# Side-chain replacements in a nanobody modelled against crystal protein ET79

The target is crystal protein ET79 from Bacteroidota, and the chain studied here may be one domain of it.

Target sequence: MARSVKMTVNNNTGKVLKLRPQEPVHGKFTSGPPATIEASGSWTCTTRTGGSYGPEGTVTYETDGGNTTVEFYYNHPVGSGASSYRVSANPSDSMGYEIKGSFKGHDQNITFELYPIS

Starting binder, a 122-residue nanobody: EVQLQASGGGLVQAGGSLRLSCAASGSFDSINVMAWYRQSPGKERELVAKSFRAYKKYADSVKGRFTISNDAAKNTVDLQMNSLKPEDTAVYYCNANVQRYTGTGQRAEDVWGQGTQVTVSS

Computed backbone of the complex, before any changes:
Amino acid sequence: MARSVKMTVNNNTGKVLKLRPQEPVHGKFTSGPPATIEASGSWTCTTRTGGSYGPEGTVTYETDGGNTTVEFYYNHPVGSGASSYRVSANPSDSMGYEIKGSFKGHDQNITFELYPIS
Amino acid sequence: EVQLQASGGGLVQAGGSLRLSCAASGSFDSINVMAWYRQSPGKERELVAKSFRAYKKYADSVKGRFTISNDAAKNTVDLQMNSLKPEDTAVYYCNANVQRYTGTGQRAEDVWGQGTQVTVSS
Repeated sequence: MARSVKMTVNNNTGKVLKLRPQEPVHGKFTSGPPATIEASGSWTCTTRTGGSYGPEGTVTYETDGGNTTVEFYYNHPVGSGASSYRVSANPSDSMGYEIKGSFKGHDQNITFELYPIS
Repeated sequence: EVQLQASGGGLVQAGGSLRLSCAASGSFDSINVMAWYRQSPGKERELVAKSFRAYKKYADSVKGRFTISNDAAKNTVDLQMNSLKPEDTAVYYCNANVQRYTGTGQRAEDVWGQGTQVTVSS
């Protein structure tokens, strides 16, 4: 069964995010992560043709000259397994976040909102 | 299960003020972001104000007139609405992003209150 996840980052931190290129663990990007995110950016990962695994991976951005990272984990398995999404900043207190979406269905739209700490 | 209870709506004359309150209750790991949205007949639900710690975001149409405030210890968010206009007439919904940790990550869930009607007469 085909699965897709469109992921949108809304960046309210006031900092430009720069991509660390990565390939998905499972699936393929049909719209790849943008090289930079100023206000907003998005990517889409989908099941490979004939693949047995739904979209899964981590997309990582950096800022502050590489001293700060934020990782966006996604996993939208085929079958009845629940989807899972995570935002991980390093340092962990460098930004706040919110993960929004229905988290249901074969084709999901997930939004990661990022916030400044101060 | 998490529930949001909104209150404080009503009928008010243009130029008047109202204060909406919303309290979260139930079982959750954390709520860091709370917000107010509104919906007028025939329109899509829109963000009015959002609060994360000291960070506040407002719709352009309400800046300078509305103030969002939150109390993280009580899991409440309030919206002070001043200088109300007829175009502010809508059902106002409280929203919270609830985080739940799992063994493999976390799941986020949007929770919505039942809404409270605000009617501003000219």

The site comprises target strand residues S84–R86, G96–K100 and Y115, bordered by loop residues A82, S83, S92, D93, M95, F103 and P116–S118. Numbering is sequential along each chain and follows no antibody scheme.

Structures and outcomes alike are computed, and no affinity has been measured. Each mutant is made from, and compared with, the best design so far, called the current lead. Initially this is the starting binder, which has no reliably modelled position on the target.

## 1. Mutant F52V

F52V is predicted to make the nanobody bind the target no differently. The replacement trades an aromatic ring in CDR2 for a small branched side chain. Neither version docks convincingly, so no contacts can be compared, and the lead is unchanged.

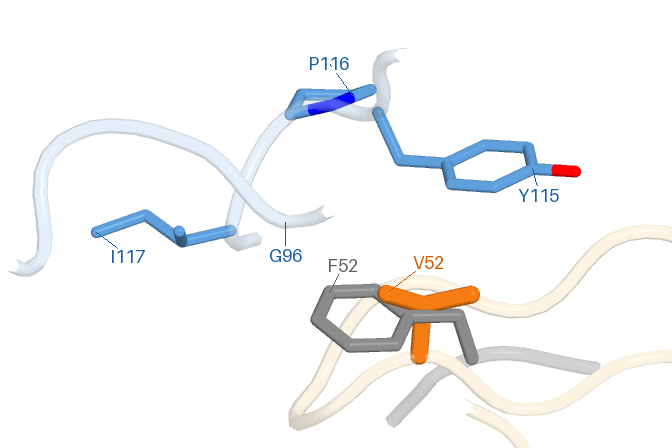
F52V near target G96 and Y115–I117, with the old side chain gray, the new one orange and target residues blue. Here and below, any dashes link polar atoms that lie close in one sampled model; a bond that most other predictions lack is treated as absent in the text.

## 2. Mutant A108S

Following A108S, predicted affinity is maintained relative to the current lead. Adding a hydroxyl at this CDR3 position leaves the binder's placement uncertain, and the replacement is not retained.

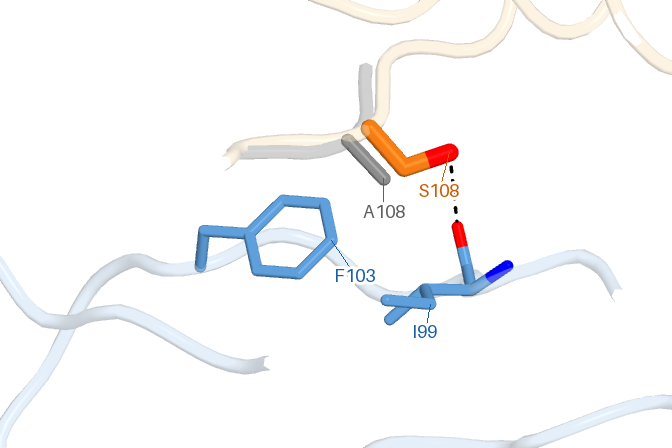
A108S with target residues I99 and F103.

## 3. Mutant Q106S

With Q106S in place, modelled binding stays level. Shortening this polar CDR3 side chain yields no dependable complex either, and the starting binder remains the lead.

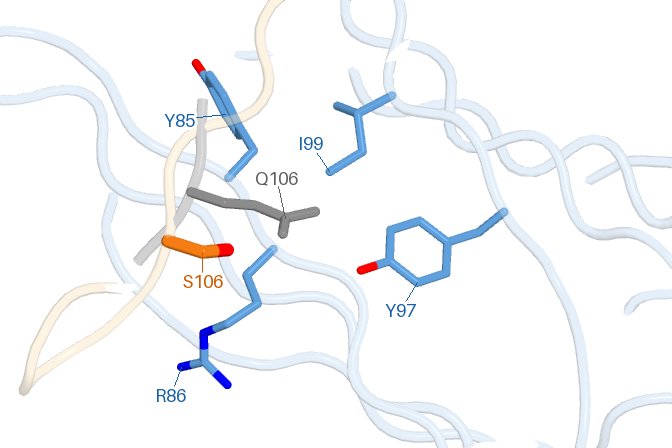
Q106S beside target Y85, R86, Y97 and I99.

## 4. Mutant Y55P

The prediction for Y55P is a loss of binding. Proline removes an aromatic ring and a backbone NH from CDR2 and restricts the loop's shape. Any of these could matter, but neither design has a trustworthy pose to explain the result. The mutant is set aside.

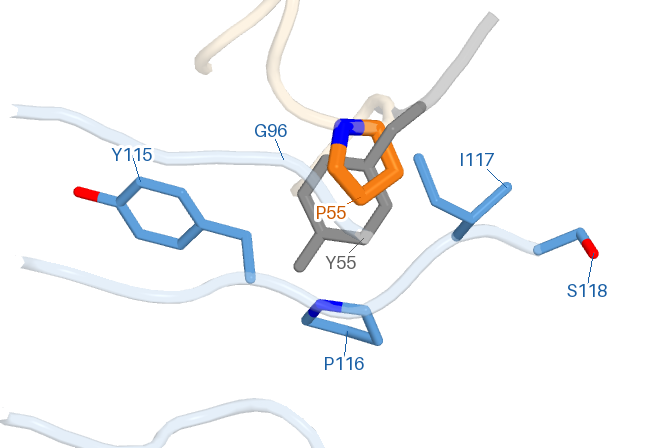
Y55P near target G96 and Y115–S118, with the old binder laid onto the new pose.

## 5. Mutant Q106W

Where Q106W is made, predicted affinity climbs steeply, and the binder acquires a well-defined position. The backbone of the new CDR3 tryptophan hydrogen bonds to target S84 and to the backbone of Y85, while the residue packs against target R86.

A broad indole ring suits the long, flat-ended arginine side chain. Since glutamine and serine give no settled pose, this packing plausibly holds the loop where its backbone can pair with the target strand. The mutant becomes the current lead.

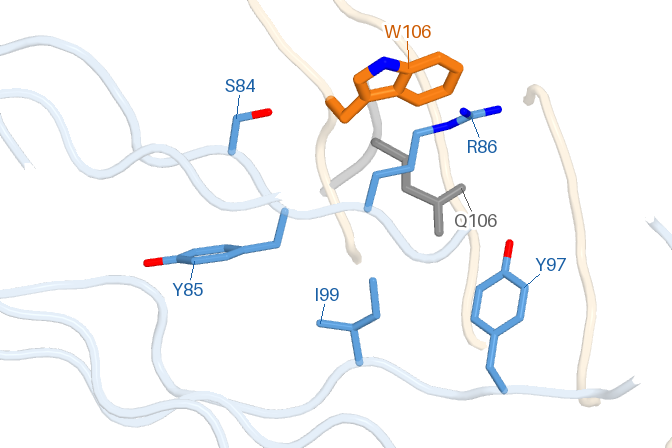
Q106W with target S84–R86, Y97 and I99.

## 6. Mutant Y55F

Swapping in Y55F gives a binder predicted to be stronger. In CDR2, both rings rest against target Y115, P116 and S118, but F55 also forms a main-chain hydrogen bond with target I117. Removing the hydroxyl may let the loop settle slightly differently against the target's C-terminal segment while keeping its aromatic packing. The replacement is carried forward.

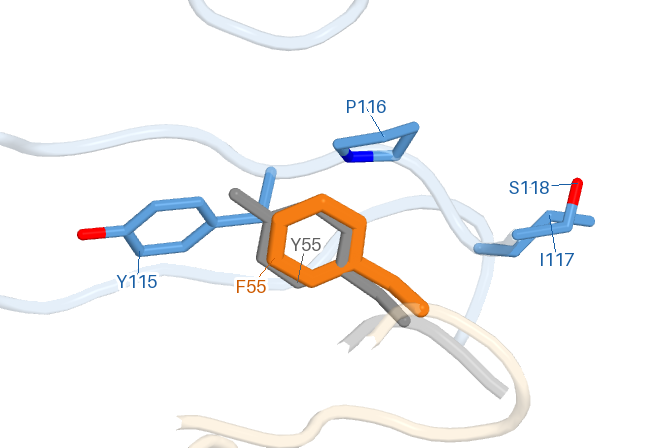
Y55F alongside target Y115–S118.

## 7. Mutant V33K/N97K/G105Y/D110Y

V33K/N97K/G105Y/D110Y is predicted to make the nanobody bind far worse, and the defined pose disappears. In the lead, CDR1 residue V33 packs against target G96, E98 and Y115. In CDR3, N97 contacts target E98 and hydrogen bonds to the backbone of I99, G105 grazes target S84, and D110 forms a salt bridge with target K100 while lying near the like charge of E98.

Two new lysines might seem suited to acidic E98, but all four replacements add bulk and the salt bridge is removed. Their effects cannot be separated, and none is kept.

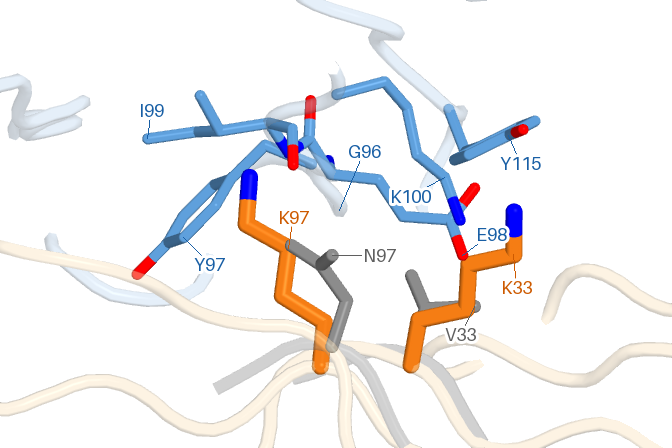
N97K and V33K near target G96–K100 and Y115, with the mutant laid onto the earlier design's pose.

## 8. Mutant A54S

After A54S, computed affinity holds at about that of the current lead. Alanine and serine at this CDR2 position both contact target S118 and bond to I117 through the backbone, an interaction that needs no particular side chain. Binder R53 gains a contact with target D93 without evident benefit, and A54 stays.

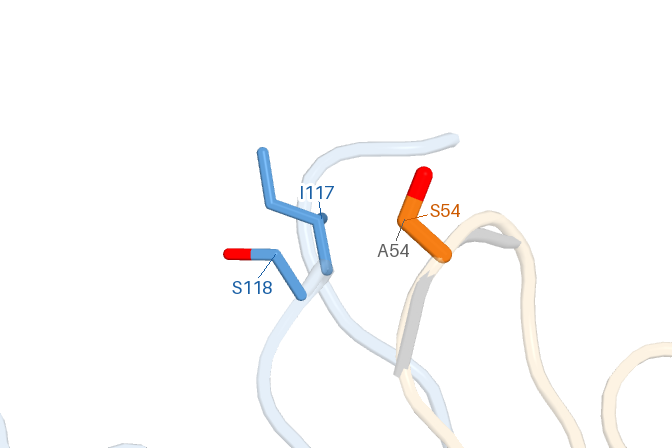
A54S next to target I117 and S118.

## 9. Mutant V33A/K50L/F52V/A108S

With V33A/K50L/F52V/A108S in place, predicted binding rises. In CDR1, A33 keeps the contact with target E98 but gives up G96 and Y115. In CDR2, L50 still packs against target Y115, without the lysine's hydrogen bond to it or salt bridge to E98. V52 touches target G96 and Y115, where phenylalanine touched M95, G96 and I117. In CDR3, position 108 shifts from target I99 to F103.

Elsewhere, binder Q99 gains a hydrogen bond to the backbone of target Y85, and binder R107 reaches target A82. Binder N32 loses its contact with target G96 and its bond to the Y97 backbone, and binder A54 loses its bond to target I117.

Smaller side chains at 33, 50 and 52 may let the binder reseat itself, outweighing the lost polar contacts. No single replacement can be credited, and the earlier neutral tests of F52V and A108S used a binder with no settled pose. All four enter the current lead.

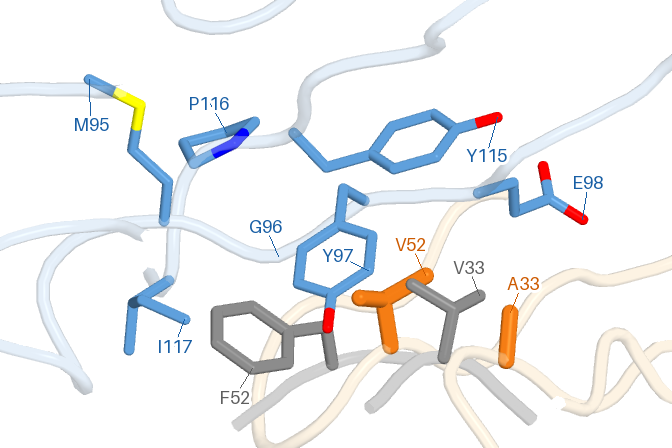
F52V and V33A with target M95–E98 and Y115–I117.

## 10. Mutant N32I/F55V/N97W/G105Y

The call for N32I/F55V/N97W/G105Y is a large predicted loss of binding, with no reliable complex remaining. In the lead, CDR1 residue N32 lies against target Y97, and F55 covers target Y115, P116 and I117. The mutant removes that ring and the amide of binder N97, and adds large aromatics at 97 and at 105, beside target S84. Lost packing and crowding are both plausible causes, and the lead stands.

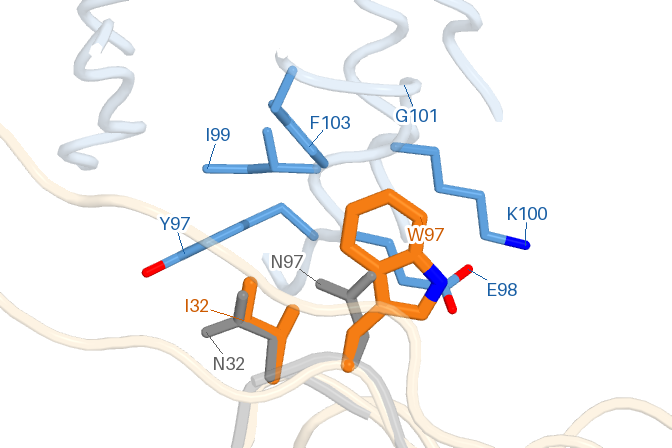
N97W and N32I near target Y97–G101 and F103, with the mutant superposed on the earlier design's pose.

## 11. Mutant V52R

Where V52R is introduced, predicted affinity drops sharply and the binder no longer docks convincingly. Valine sits against target G96 and Y115, a backbone and aromatic surface. Phenylalanine has also been compatible with a defined pose here, so charge or reach seems a likelier problem than bulk alone. V52 is kept.

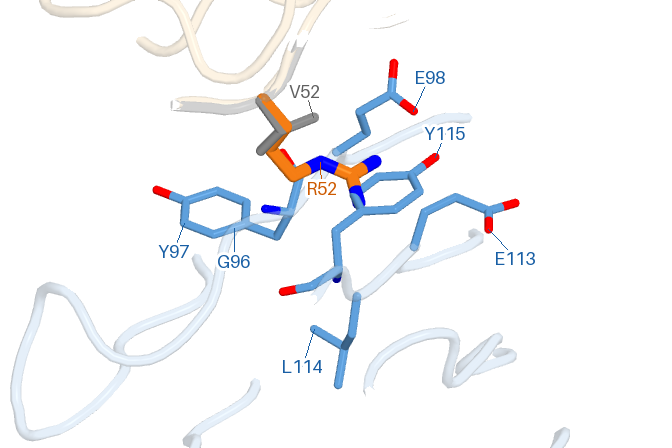
V52R near target G96–E98 and E113–Y115, with the mutant laid onto the earlier design's pose.

## 12. Mutant F55Y

Swapping in F55Y leaves a design expected to bind much like the current lead. Tyrosine keeps the packing on target Y115 and P116 and exchanges packing on I117 for S118. Unlike in the earlier comparison, it also makes the backbone bond to I117. The advantage of phenylalanine therefore seems to depend on the surrounding residues, and either ring serves here. F55 remains.

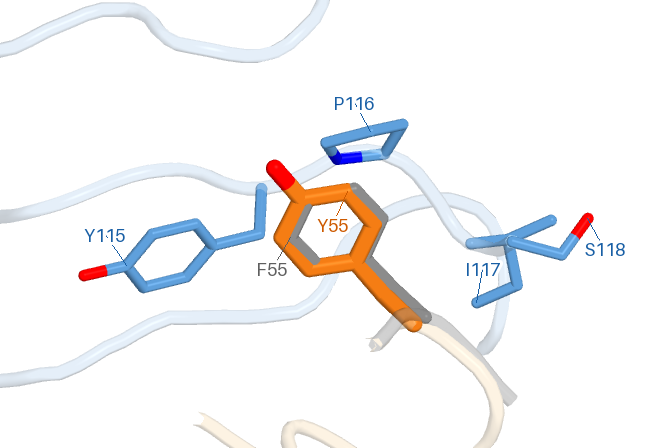
F55Y beside target Y115–S118.

## 13. Mutant N97S

N97S is predicted to make the nanobody bind worse. Like asparagine, serine contacts target E98 and hydrogen bonds to the backbone of target I99, so the local contacts do not explain the decline. Farther away, binder F55 gains a contact with target S118 but loses its backbone bond to I117, and binder D110 moves away from target E98. The shorter side chain may shift the whole binder slightly. It is not adopted.

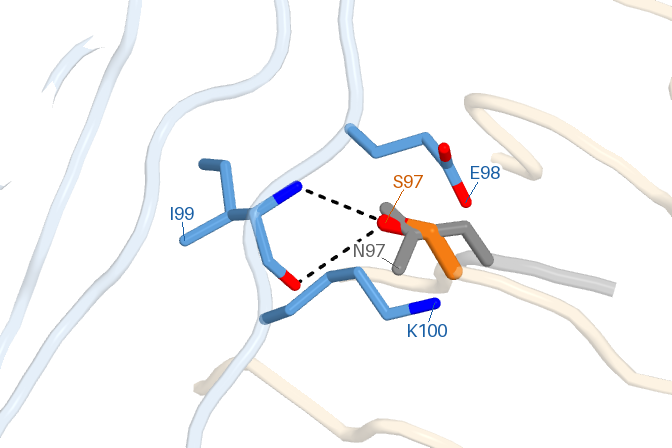
N97S with target E98, I99 and K100.

## 14. Mutant N97P

Following N97P, modelled affinity decreases greatly relative to the current lead, and the pose becomes uncertain. Proline cannot donate a hydrogen bond to the backbone of target I99, and it may also distort the base of CDR3. With serine, this suggests that a donor helps and that asparagine offers the better geometry. N97 stays.

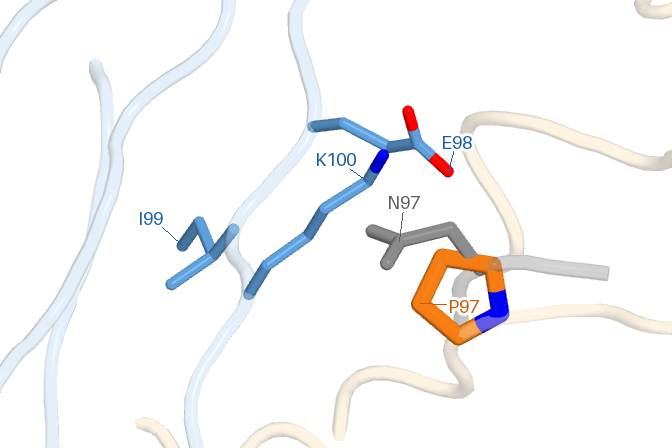
N97P near target E98–K100, with the mutant superposed on the earlier design's pose.

## 15. Mutant S108W

With S108W in place, predicted binding falls steeply. Serine touches only target F103, whereas tryptophan spreads across Y85, I99, K100, G101 and F103. Binder W106 also regains a backbone bond to target Y85, and binder D110 leaves the vicinity of target E98.

These changes look favorable and do not account for the result. The ring may be accommodated only with strain, and a wider contact area is evidently no guarantee of a better prediction. S108 is retained.

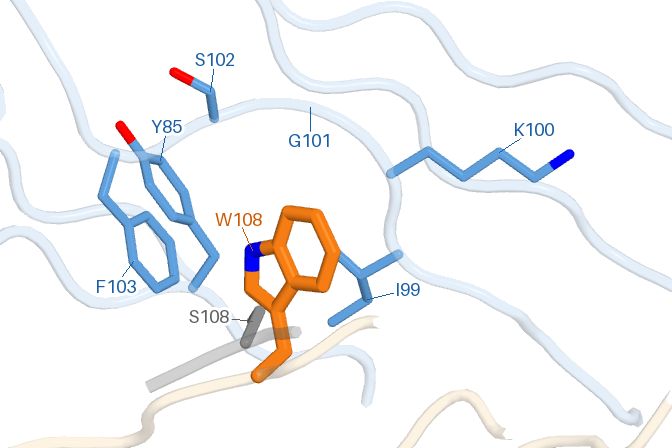
S108W with target Y85 and I99–F103.

## 16. Mutant Q99I

The prediction for Q99I is a large loss of binding. This CDR3 glutamine hydrogen bonds to target R86 and to the backbone of Y85. Isoleucine has no polar side-chain group and only brushes them, and binder R107 loses its contact with target A82. Binder N32 gains a hydrogen bond to target Y97 and binder S108 a contact with target I99, but these apparently cannot replace the amide's bonds. The lead keeps Q99.

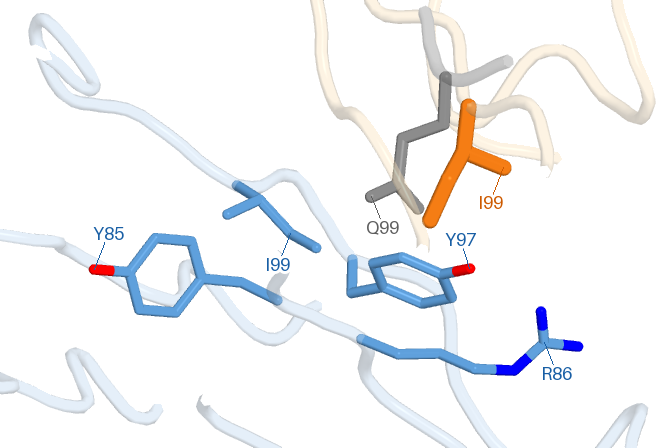
Q99I in the binder, near target Y85, R86, Y97 and I99.

## 17. Mutant N32I/F55I/G105F/R107H

Where N32I/F55I/G105F/R107H is made, expected affinity falls a long way, and no credible pose survives. The replacements affect binder residues that meet target Y97, Y115–I117, S84 and A82, respectively. Each combination with an aromatic at binder position 105 has lost its pose, which hints that glycine's size or flexibility matters, although that position is never varied alone. The mutant is set aside.

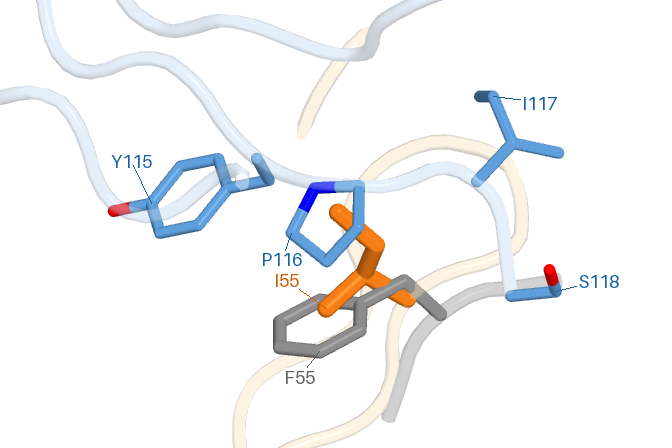
F55I near target Y115–S118, with the mutant laid onto the earlier design's pose.

## What the predictions favor against ET79

The best design overall is mutant 9, which carries V33A/K50L/F52V/Y55F/Q106W/A108S. It has a confidently modelled interface and is predicted to bind far better than the starting binder.

Final sequence: EVQLQASGGGLVQAGGSLRLSCAASGSFDSINAMAWYRQSPGKERELVALSVRAFKKYADSVKGRFTISNDAAKNTVDLQMNSLKPEDTAVYYCNANVQRYTGTGWRSEDVWGQGTQVTVSS

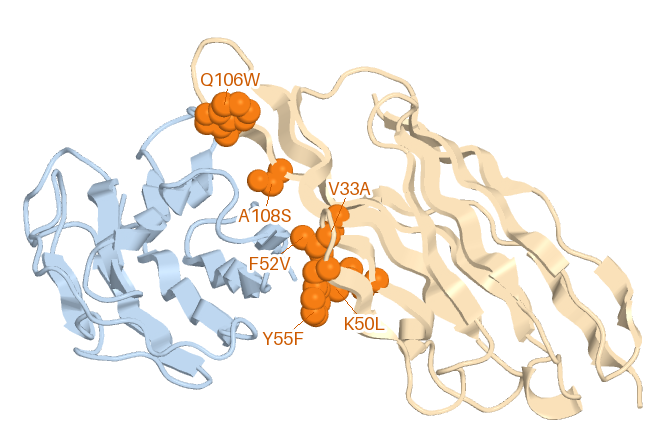
The final complex, with the target pale blue, the binder pale orange and side chains that differ from the start as orange spheres.

The predictions favor a CDR3 anchored on the target's S84–R86 strand, with tryptophan at binder position 106 against R86 and glutamine at 99 bonding to R86 and the Y85 backbone. Asparagine at binder position 97 links to the backbone of target I99, and a small residue at 108 suits the space beside target F103.

In CDR2, they favor phenylalanine or tyrosine at 55 over target Y115 and P116, with a backbone bond to I117, while binder R53 bonds to the backbone of target S92. Compact nonpolar residues at binder positions 33, 50 and 52 suit the surface around target G96, E98 and Y115, although their benefit is seen only jointly with A108S.

The replacements to avoid are arginine at 52, proline at 55, serine or proline at 97, isoleucine at 99 and tryptophan at 108. Aromatics at 105 and branched aliphatic residues at 32 or 55 are also suspect, on the weaker evidence of combined replacements.